Mutational analysis of a minibinder against a DUF1694 domain-containing protein from Priestia

Target sequence: MSDQLEEYLERGMYGAKETKRDERRYFLTALRENIELALKKGQVMKKDAAKIKPLLKKVKDGHLFLNGSLSYSYLSPYIQAANQHKVPFTIVQNLEADTDIGLVLTGSEGSLERDIFLD

Starting binder sequence: MTREEAIAIARRLLRQMRDDPVLAALDLSRPRVVEDEDGDWYVRFFNPEDPALSAEIYVSGALKPLGPEEAVYLEDLEELQ

Predicted starting complex, target first:
Amino acid sequence: MSDQLEEYLERGMYGAKETKRDERRYFLTALRENIELALKKGQVMKKDAAKIKPLLKKVKDGHLFLNGSLSYSYLSPYIQAANQHKVPFTIVQNLEADTDIGLVLTGSEGSLERDIFLD
Amino acid sequence: MTREEAIAIARRLLRQMRDDPVLAALDLSRPRVVEDEDGDWYVRFFNPEDPALSAEIYVSGALKPLGPEEAVYLEDLEELQ
Repeated sequence: MSDQLEEYLERGMYGAKETKRDERRYFLTALRENIELALKKGQVMKKDAAKIKPLLKKVKDGHLFLNGSLSYSYLSPYIQAANQHKVPFTIVQNLEADTDIGLVLTGSEGSLERDIFLD
Repeated sequence: MTREEAIAIARRLLRQMRDDPVLAALDLSRPRVVEDEDGDWYVRFFNPEDPALSAEIYVSGALKPLGPEEAVYLEDLEELQ
């Protein structure tokens, strides 16, 4: 099993700052190590906020990041769910980022060891 | 990107979302604005009746230049409340 330090050393041609900037661009400003859940844009467009409500209810120090390239009608159910559970959110308006991530939920139980995507 | 441009972008985004009752309740005239070291901007608006309710917009300095409509908002910022 590789860990974060081992992966960093294997990428020796990239500095830690550049690696973190690439992660933030892809993961809607979040670092991978802090992410508890991520959805692709296509999953967000299904408007099924029920899929993230169990985690919104239990997350500690949670923060929801939303891809601002999606129209508000796709984001609205997730914004309402975050407010309902008092989880702060940020809408990320970055027109140059080429990411297929639609939302990210960070929290104190983020881990590089766990799969963060839903099927 | 300037502070004023970032605020204008954030306001325009939220105005397009006023069908959402949470976002419609926010006071867009009094943002809290923070620039990060990469030249990106965090713009936050608050519910005047419950400041714990807020929305944050992250605006990257790499975004497209403002269109003519956004430029008008910058010039009339205090008149667009």

All structures and binding changes described here come from computational predictions of each variant's interface, and none has been measured.

1. Relative to the starting design, which serves as the first reference, the Leu63→Asp/Lys64→Glu variant is a weaker predicted binder. Both mutations make a binder loop more acidic. Leu63 rests against target Asn94, whereas Asp63 finds no lasting partner, and position 64 moves from target Leu95 to Asn94. The lost nonpolar contacts may outweigh a new salt bridge between binder Asp36 and target Arg24. Neither mutation is kept.

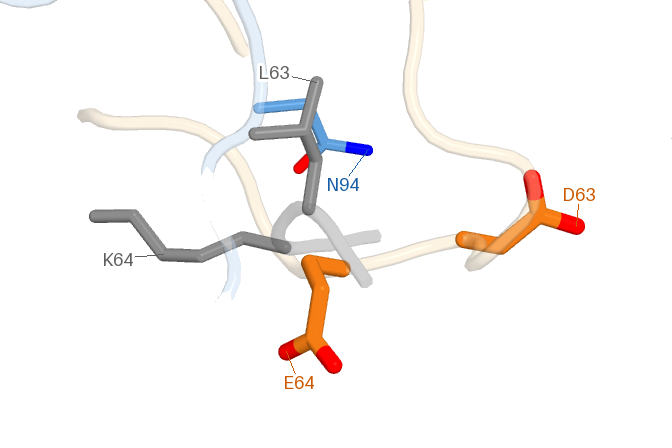
Leu63→Asp/Lys64→Glu near target Asn94, with the old binder superimposed on the new pose, old side chains in gray, new ones in orange and target residues in blue. The close-ups each come from a single predicted structure, whose polar contacts are dashed; the text goes by what most predictions agree on, which may be fewer bonds.

2. Asp19→Pro/Leu63→Ile probably makes no appreciable difference to binding. Proline cannot make the hydrogen bond that binder Asp19 forms with target Tyr72, but it still lies against that residue. Ile63 gives up the contact with target Asn94, while binder Met17 gains one with target Leu75. These changes may offset one another or simply matter little, and the reference stands.

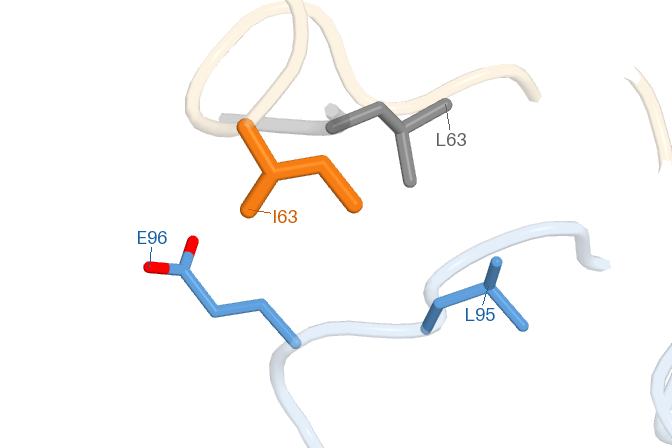
Leu63→Ile near target Leu95 and Glu96, with the old binder superimposed on the new pose.

3. Leu13→Asn/Leu53→Gln loosens the binder's modelled hold on the target. Leu13, in the binder's first helix, covers target Ile91 and Gln93. Asn13 hydrogen-bonds to Gln93 but leaves Ile91, plausibly because a short polar side chain suits that hydrophobic surface poorly. Loop position 53 only grazes target Asn83 in either form. The binder also loses its Asp19 hydrogen bond to target Tyr72 and its Leu23 contact with target Ile79. The pair is discarded.

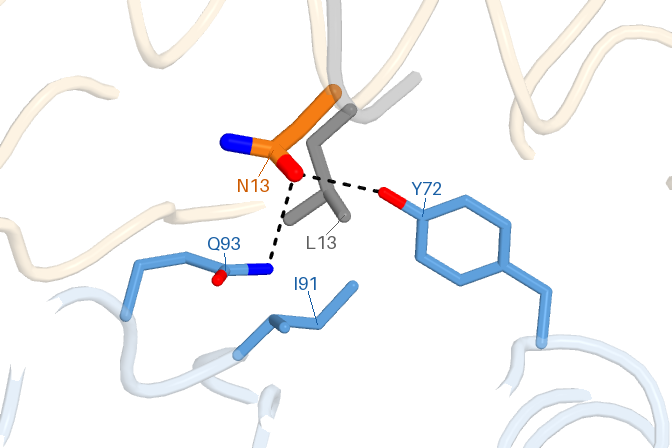
Leu13→Asn with target Tyr72, Ile91 and Gln93.

4. For Asp20→Ser/Ile57→Leu, we would expect weaker binding than the reference's. Binder Asp20 hydrogen-bonds to target Ser76, a link the shorter serine does not maintain. In the binder's third strand, Ile57 sits against target Ile91, whereas leucine, branching farther from the backbone, merely brushes it. Binder Leu13 also loses Ile91, and Asp19 its bond to target Tyr72. Poorer coverage of Ile91 may contribute, and neither mutation is retained.

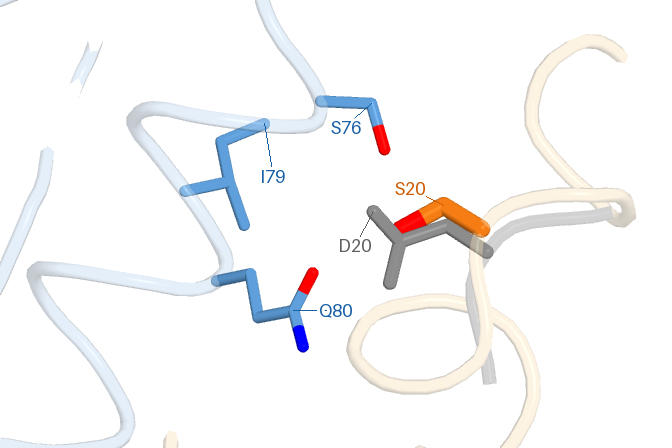
Asp20→Ser with target Ser76, Ile79 and Gln80.

5. According to the prediction, Asp20→Asn/Tyr58→Leu makes the binder much worse at holding the target. Asn20 keeps the hydrogen bond to target Ser76 and engages target Tyr72, which binder Asp19 releases. Leu58, in the third strand, preserves the tyrosine's contacts with target Thr29 and Val92 and its backbone hydrogen bonds with target Ile91 and Gln93. The contacts do not explain so large a drop. The reference is unchanged.

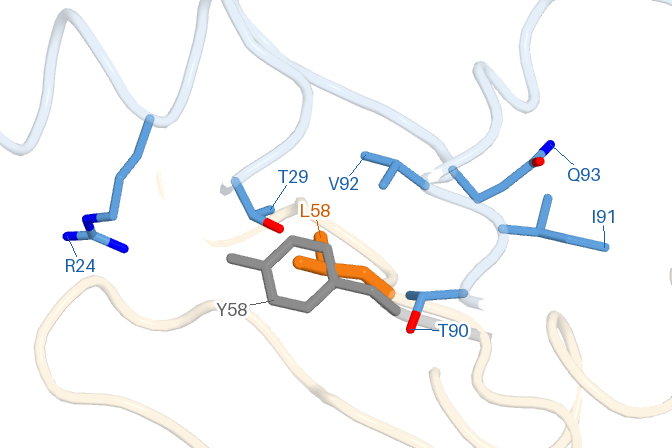
Tyr58→Leu with target Arg24, Thr29, Thr90, Ile91, Val92 and Gln93.

6. The Tyr42→Glu/Glu56→Ser variant is computed to be a weaker binder than the reference. Tyr42, in the binder's second strand, hydrogen-bonds to target Arg24, and glutamate fails to replace that link despite its complementary charge. Ser56 extends the backbone pairing to target Phe89 and still hydrogen-bonds to target Thr90, but no longer lies against it. Although binder Asp36 gains a salt bridge to Arg24, binder Leu13 and Asp19 lose target Ile91 and Tyr72, respectively. Both mutations are dropped.

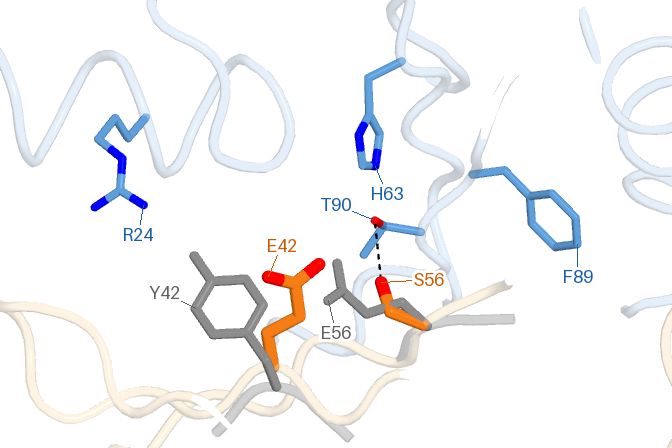
Tyr42→Glu/Glu56→Ser with target Arg24, His63, Phe89 and Thr90.

7. Leu13→Ile/Ala55→Lys probably impairs binding severely. No reliable arrangement of the complex emerges, so the new contacts are unknown. In the reference, binder Leu13 meets target Ile91 and Gln93, and Ala55, in the third strand, meets target Phe89. A long, charged lysine could be hard to accommodate against that ring, and isoleucine could fit the helix differently, but the effects cannot be separated. The variant is set aside.

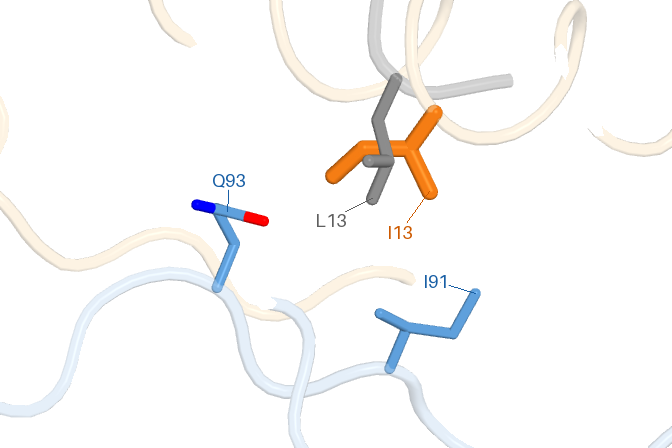
Leu13→Ile with target Ile91 and Gln93.

8. Glu56→Asp/Leu63→Phe leaves the predicted grip on the target looser than the reference's. Binder Asp56 retains the glutamate's interactions with target Thr90 and Ile91 and adds backbone pairing with target Phe89. Phe63 leaves target Asn94 for Arg21, Arg25 and Glu96. The larger ring thus finds new neighbours, and the contacts offer no clear cause for the decline. Neither change is adopted.

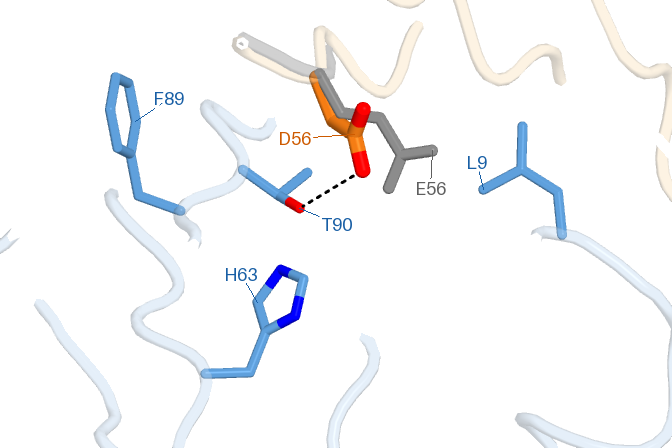
Glu56→Asp with target Leu9, His63, Phe89 and Thr90, the old binder superimposed on the new pose.

9. With Val22→Ile/Phe46→Trp, expected binding is on par with the reference's. Position 22, in the binder's second helix, touches target Asn83 as either residue, although neighbouring binder Leu23 loses target Ile79. Position 46, in the second strand, has no consistent contact with the target before or after. The added bulk appears tolerated in this setting, but it is not carried forward.

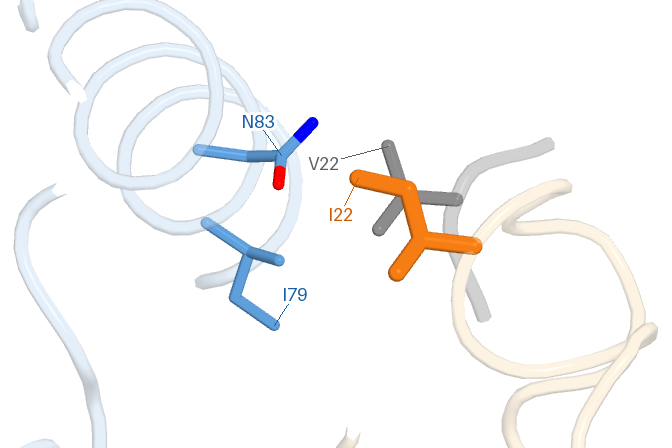
Val22→Ile with target Ile79 and Asn83.

10. By the prediction, Leu63→Ile alone makes the binder no better or worse at holding the target. As in variant 2, the isoleucine gives up leucine's contact with target Asn94 and finds no stable replacement. This suggests that the contact contributes little, and that its loss alone does not account for variants 1 and 8. The starting design remains the reference.

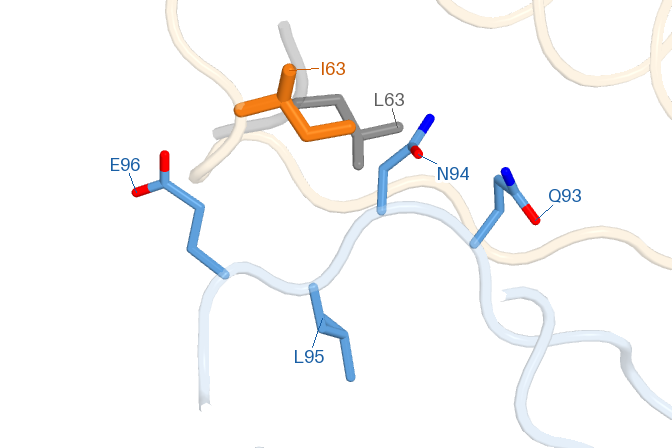
Leu63→Ile with target Gln93, Asn94, Leu95 and Glu96.

11. The Leu13→Tyr/Ser60→Gly variant is a stronger predicted binder than the reference. Tyr13 keeps target Ile91 and Gln93, offering them a broad aromatic face. Gly60, in the loop after the third strand, loses serine's backbone hydrogen bond with Gln93 and only skims target Asn94. Elsewhere, binder Asp36 and Asp40 form salt bridges with target Arg24, and binder Leu63 reaches target Arg21. The ring, the more flexible loop or both may permit this seating. The variant becomes the reference.

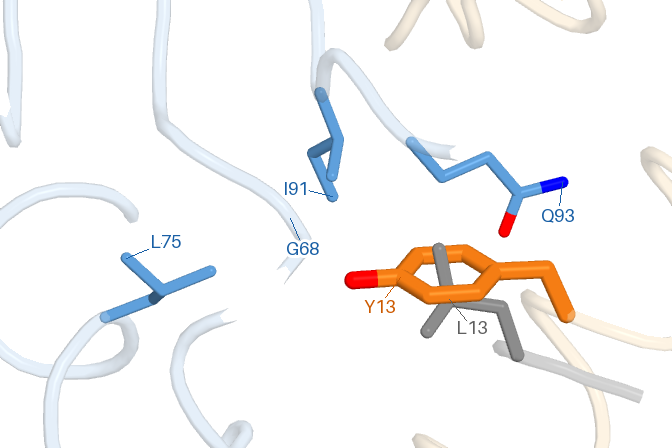
Leu13→Tyr with target Gly68, Leu75, Ile91 and Gln93.

12. Gly60→Tyr probably weakens binding greatly. Where the binder's glycine hardly meets the target, tyrosine presses against target Arg25, Val92, Gln93 and Asn94. However, the salt bridges from binder Asp40 to target Arg24 and from binder Asp50 to target Lys86 disappear, as does the contact of binder Leu53 with Lys86. A bulky residue here seems to gain local contact at the expense of the wider fit. Glycine stays.

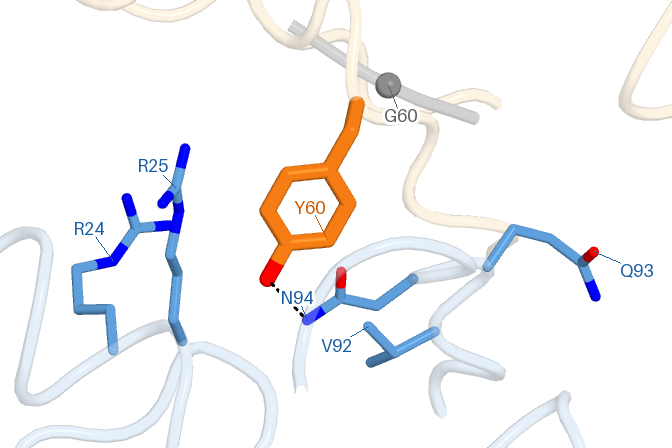
Gly60→Tyr with target Arg24, Arg25, Val92, Gln93 and Asn94.

13. Val22→Ile/Leu63→Ile leaves the modelled hold far looser. In the present reference, binder Val22 nestles among target Ile79, Gln80, Asn83 and Phe89, and isoleucine loses Phe89. Binder Leu63 now lies along target Arg21, Arg24, Arg25 and Thr29, with a backbone hydrogen bond to Arg25, whereas Ile63 only grazes target Glu96. The binder's Asp40 and Asp50 salt bridges also break. This variant alone cannot apportion the loss, and it is discarded.

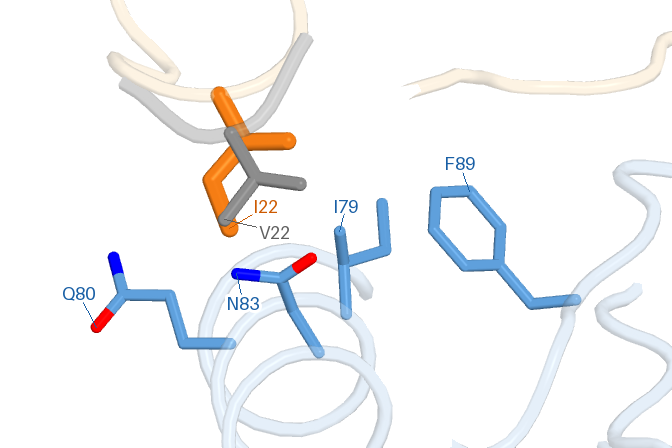
Val22→Ile with target Ile79, Gln80, Asn83 and Phe89.

14. For Asp40→Glu/Ser54→Arg, we would expect much weaker binding than the reference's. Glu40, in the binder's second strand, keeps the negative charge but not the salt bridge with target Arg24, suggesting that side-chain length matters. Arg54, in the third strand, makes only glancing contact with the target, as serine does. Binder Leu53 and Leu63 also lose target Lys86 and Thr29, respectively. Neither mutation is kept.

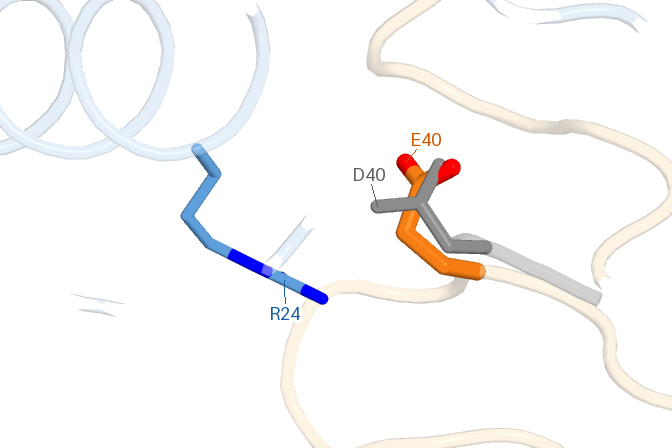
Asp40→Glu with target Arg24.

15. According to the prediction, Glu5→Gln/Leu63→Ile makes the binder better at holding the target. Position 5, in the first helix, has no persistent target contact as either residue. Ile63 retains leucine's contacts with target Arg21, Arg24 and Thr29 and the backbone hydrogen bond to target Arg25, though it no longer rests against that residue. The contacts do not explain the gain, and neither mutation can be credited alone. Both enter the reference.

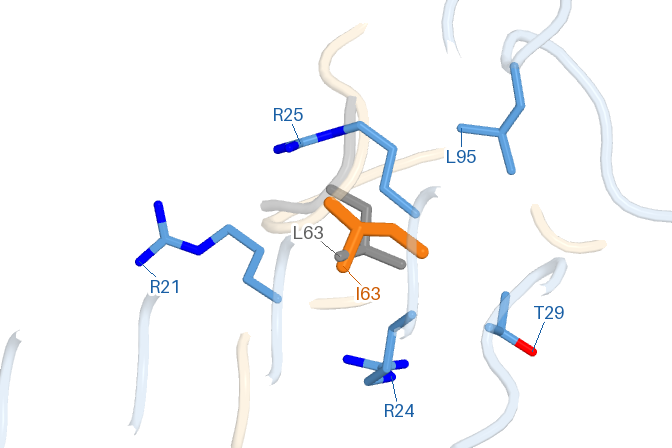
Leu63→Ile with target Arg21, Arg24, Arg25, Thr29 and Leu95.

16. As a variant of this reference, Val22→Ile is predicted to be a far weaker binder. Isoleucine again loses target Phe89, and the binder settles differently: its Asp20 leaves target Ser76, Leu23 leaves target Ile79, and Asp40 parts from target Arg24. The extra carbon, tolerated in variant 9 where the site meets only target Asn83, seems too much once valine is closely enclosed. It may likewise explain variant 13. Valine is retained.

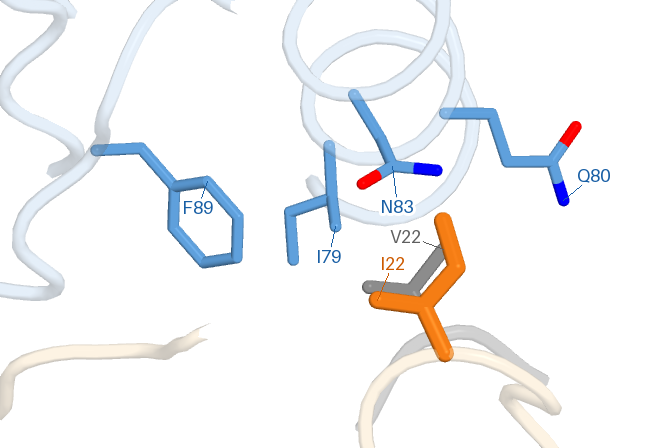
Val22→Ile with target Ile79, Gln80, Asn83 and Phe89.

17. Tyr13→Met/Glu56→Met probably impairs binding substantially. Binder Met13 touches target Gln93 rather than Ile91, and Met56 keeps the backbone pairing but loses the hydrogen bond to target Thr90. The binder repositions, gaining backbone bonds from Gly60 to target Gln93 and Leu95 while losing, among other contacts, the salt bridge from its Asp40 to target Arg24. Either the missing ring or the missing polar group could be responsible. The reference stands.

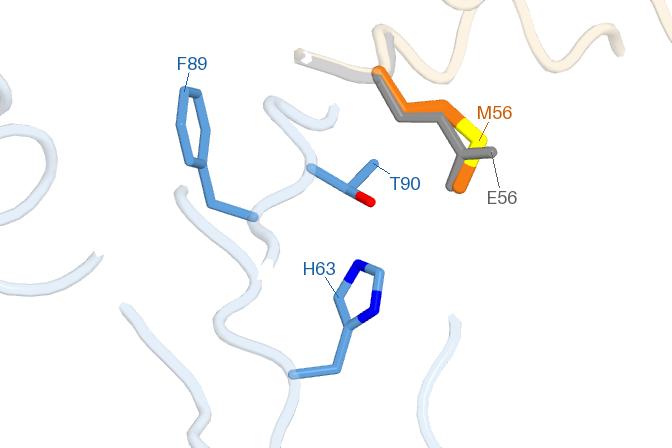
Glu56→Met with target His63, Phe89 and Thr90.

18. Asp40→Trp greatly loosens the computed hold on the target. The large, neutral indole lies against target Arg25 and cannot replace the salt bridge with target Arg24. Binder Gly60 gains a backbone bond to target Gln93, but binder Asp19, Asp20 and Val22 lose contacts with target Tyr72, Ser76 and Gln80, respectively. Together with variant 14, this points to a preference for a short acidic side chain, and aspartate stays.

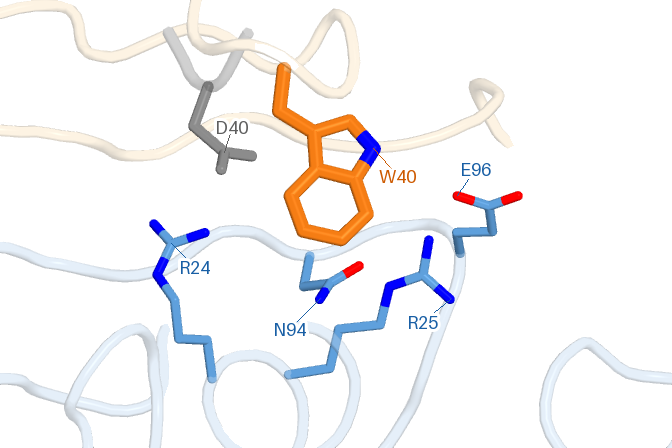
Asp40→Trp with target Arg24, Arg25, Asn94 and Glu96.

19. For Met17→His, we would expect stronger binding than the reference's. Both residues meet target Tyr72 from the binder's first helix, but the surroundings reorganize. Binder Tyr13 now reaches Tyr72, and binder Asp20 trades its hydrogen bond with target Ser76 for one with Tyr72, taking over from binder Asp19. The compact imidazole may let these residues gather more closely around the target's ring. The mutation is kept.

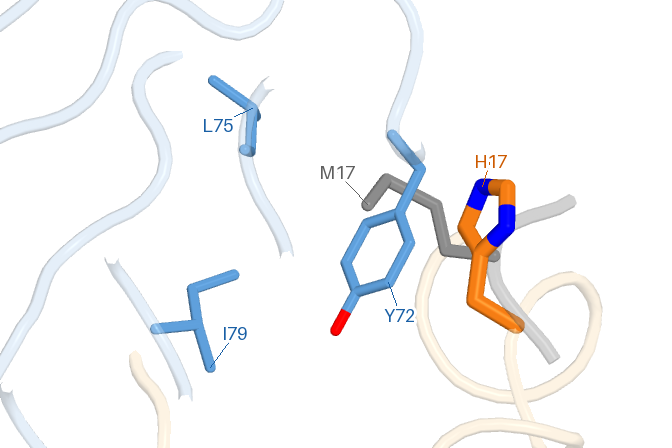
Met17→His with target Tyr72, Leu75 and Ile79.

Variant 19 is the best design overall. It carries Glu5→Gln/Leu13→Tyr/Met17→His/Ser60→Gly/Leu63→Ile, has a confidently modelled interface and is predicted to bind far better than the starting design.

Final binder sequence: MTREQAIAIARRYLRQHRDDPVLAALDLSRPRVVEDEDGDWYVRFFNPEDPALSAEIYVGGAIKPLGPEEAVYLEDLEELQ

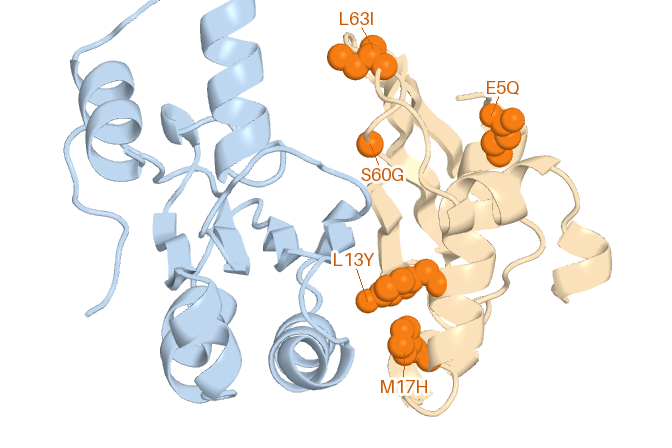
The whole final complex, with the target in pale blue, the binder in pale orange and side chains that differ from the start as orange spheres.

The predictions favor a binder that pairs a strand with the target's Phe89–Gln93 strand, here through the backbones of binder Glu56, Tyr58 and Gly60. Along it, they favor small Ala55 against target Phe89, Glu56 hydrogen-bonding to target Thr90, Ile57 against target Ile91 and Tyr58 against target Thr29 and Val92, although these positions were only varied alongside others. Beside the strand, they favor binder Tyr13 covering target Ile91, Gln93 and Tyr72, with binder His17, Asp20 and Leu23 also gathered around Tyr72. Binder position 22 appears to need a hydrophobic residue no larger than valine among target Ile79, Asn83 and Phe89.

The target's basic residues favor well-placed acidic partners. In the final model, binder Asp36 and Asp38 pair with target Arg24, supported by a hydrogen bond from binder Tyr42, while Asp38 also pairs with target Arg21 and binder Asp50 with target Lys86. Aspartate is preferred at binder position 40, although neither it nor Ile63 is among the final model's main contacts. The predictions argue against bulk at binder positions 22, 40 and 60, and more tentatively against a small polar residue at 13 or lysine at 55. They also caution against valuing a new local contact that comes at the cost of the binder's overall seating.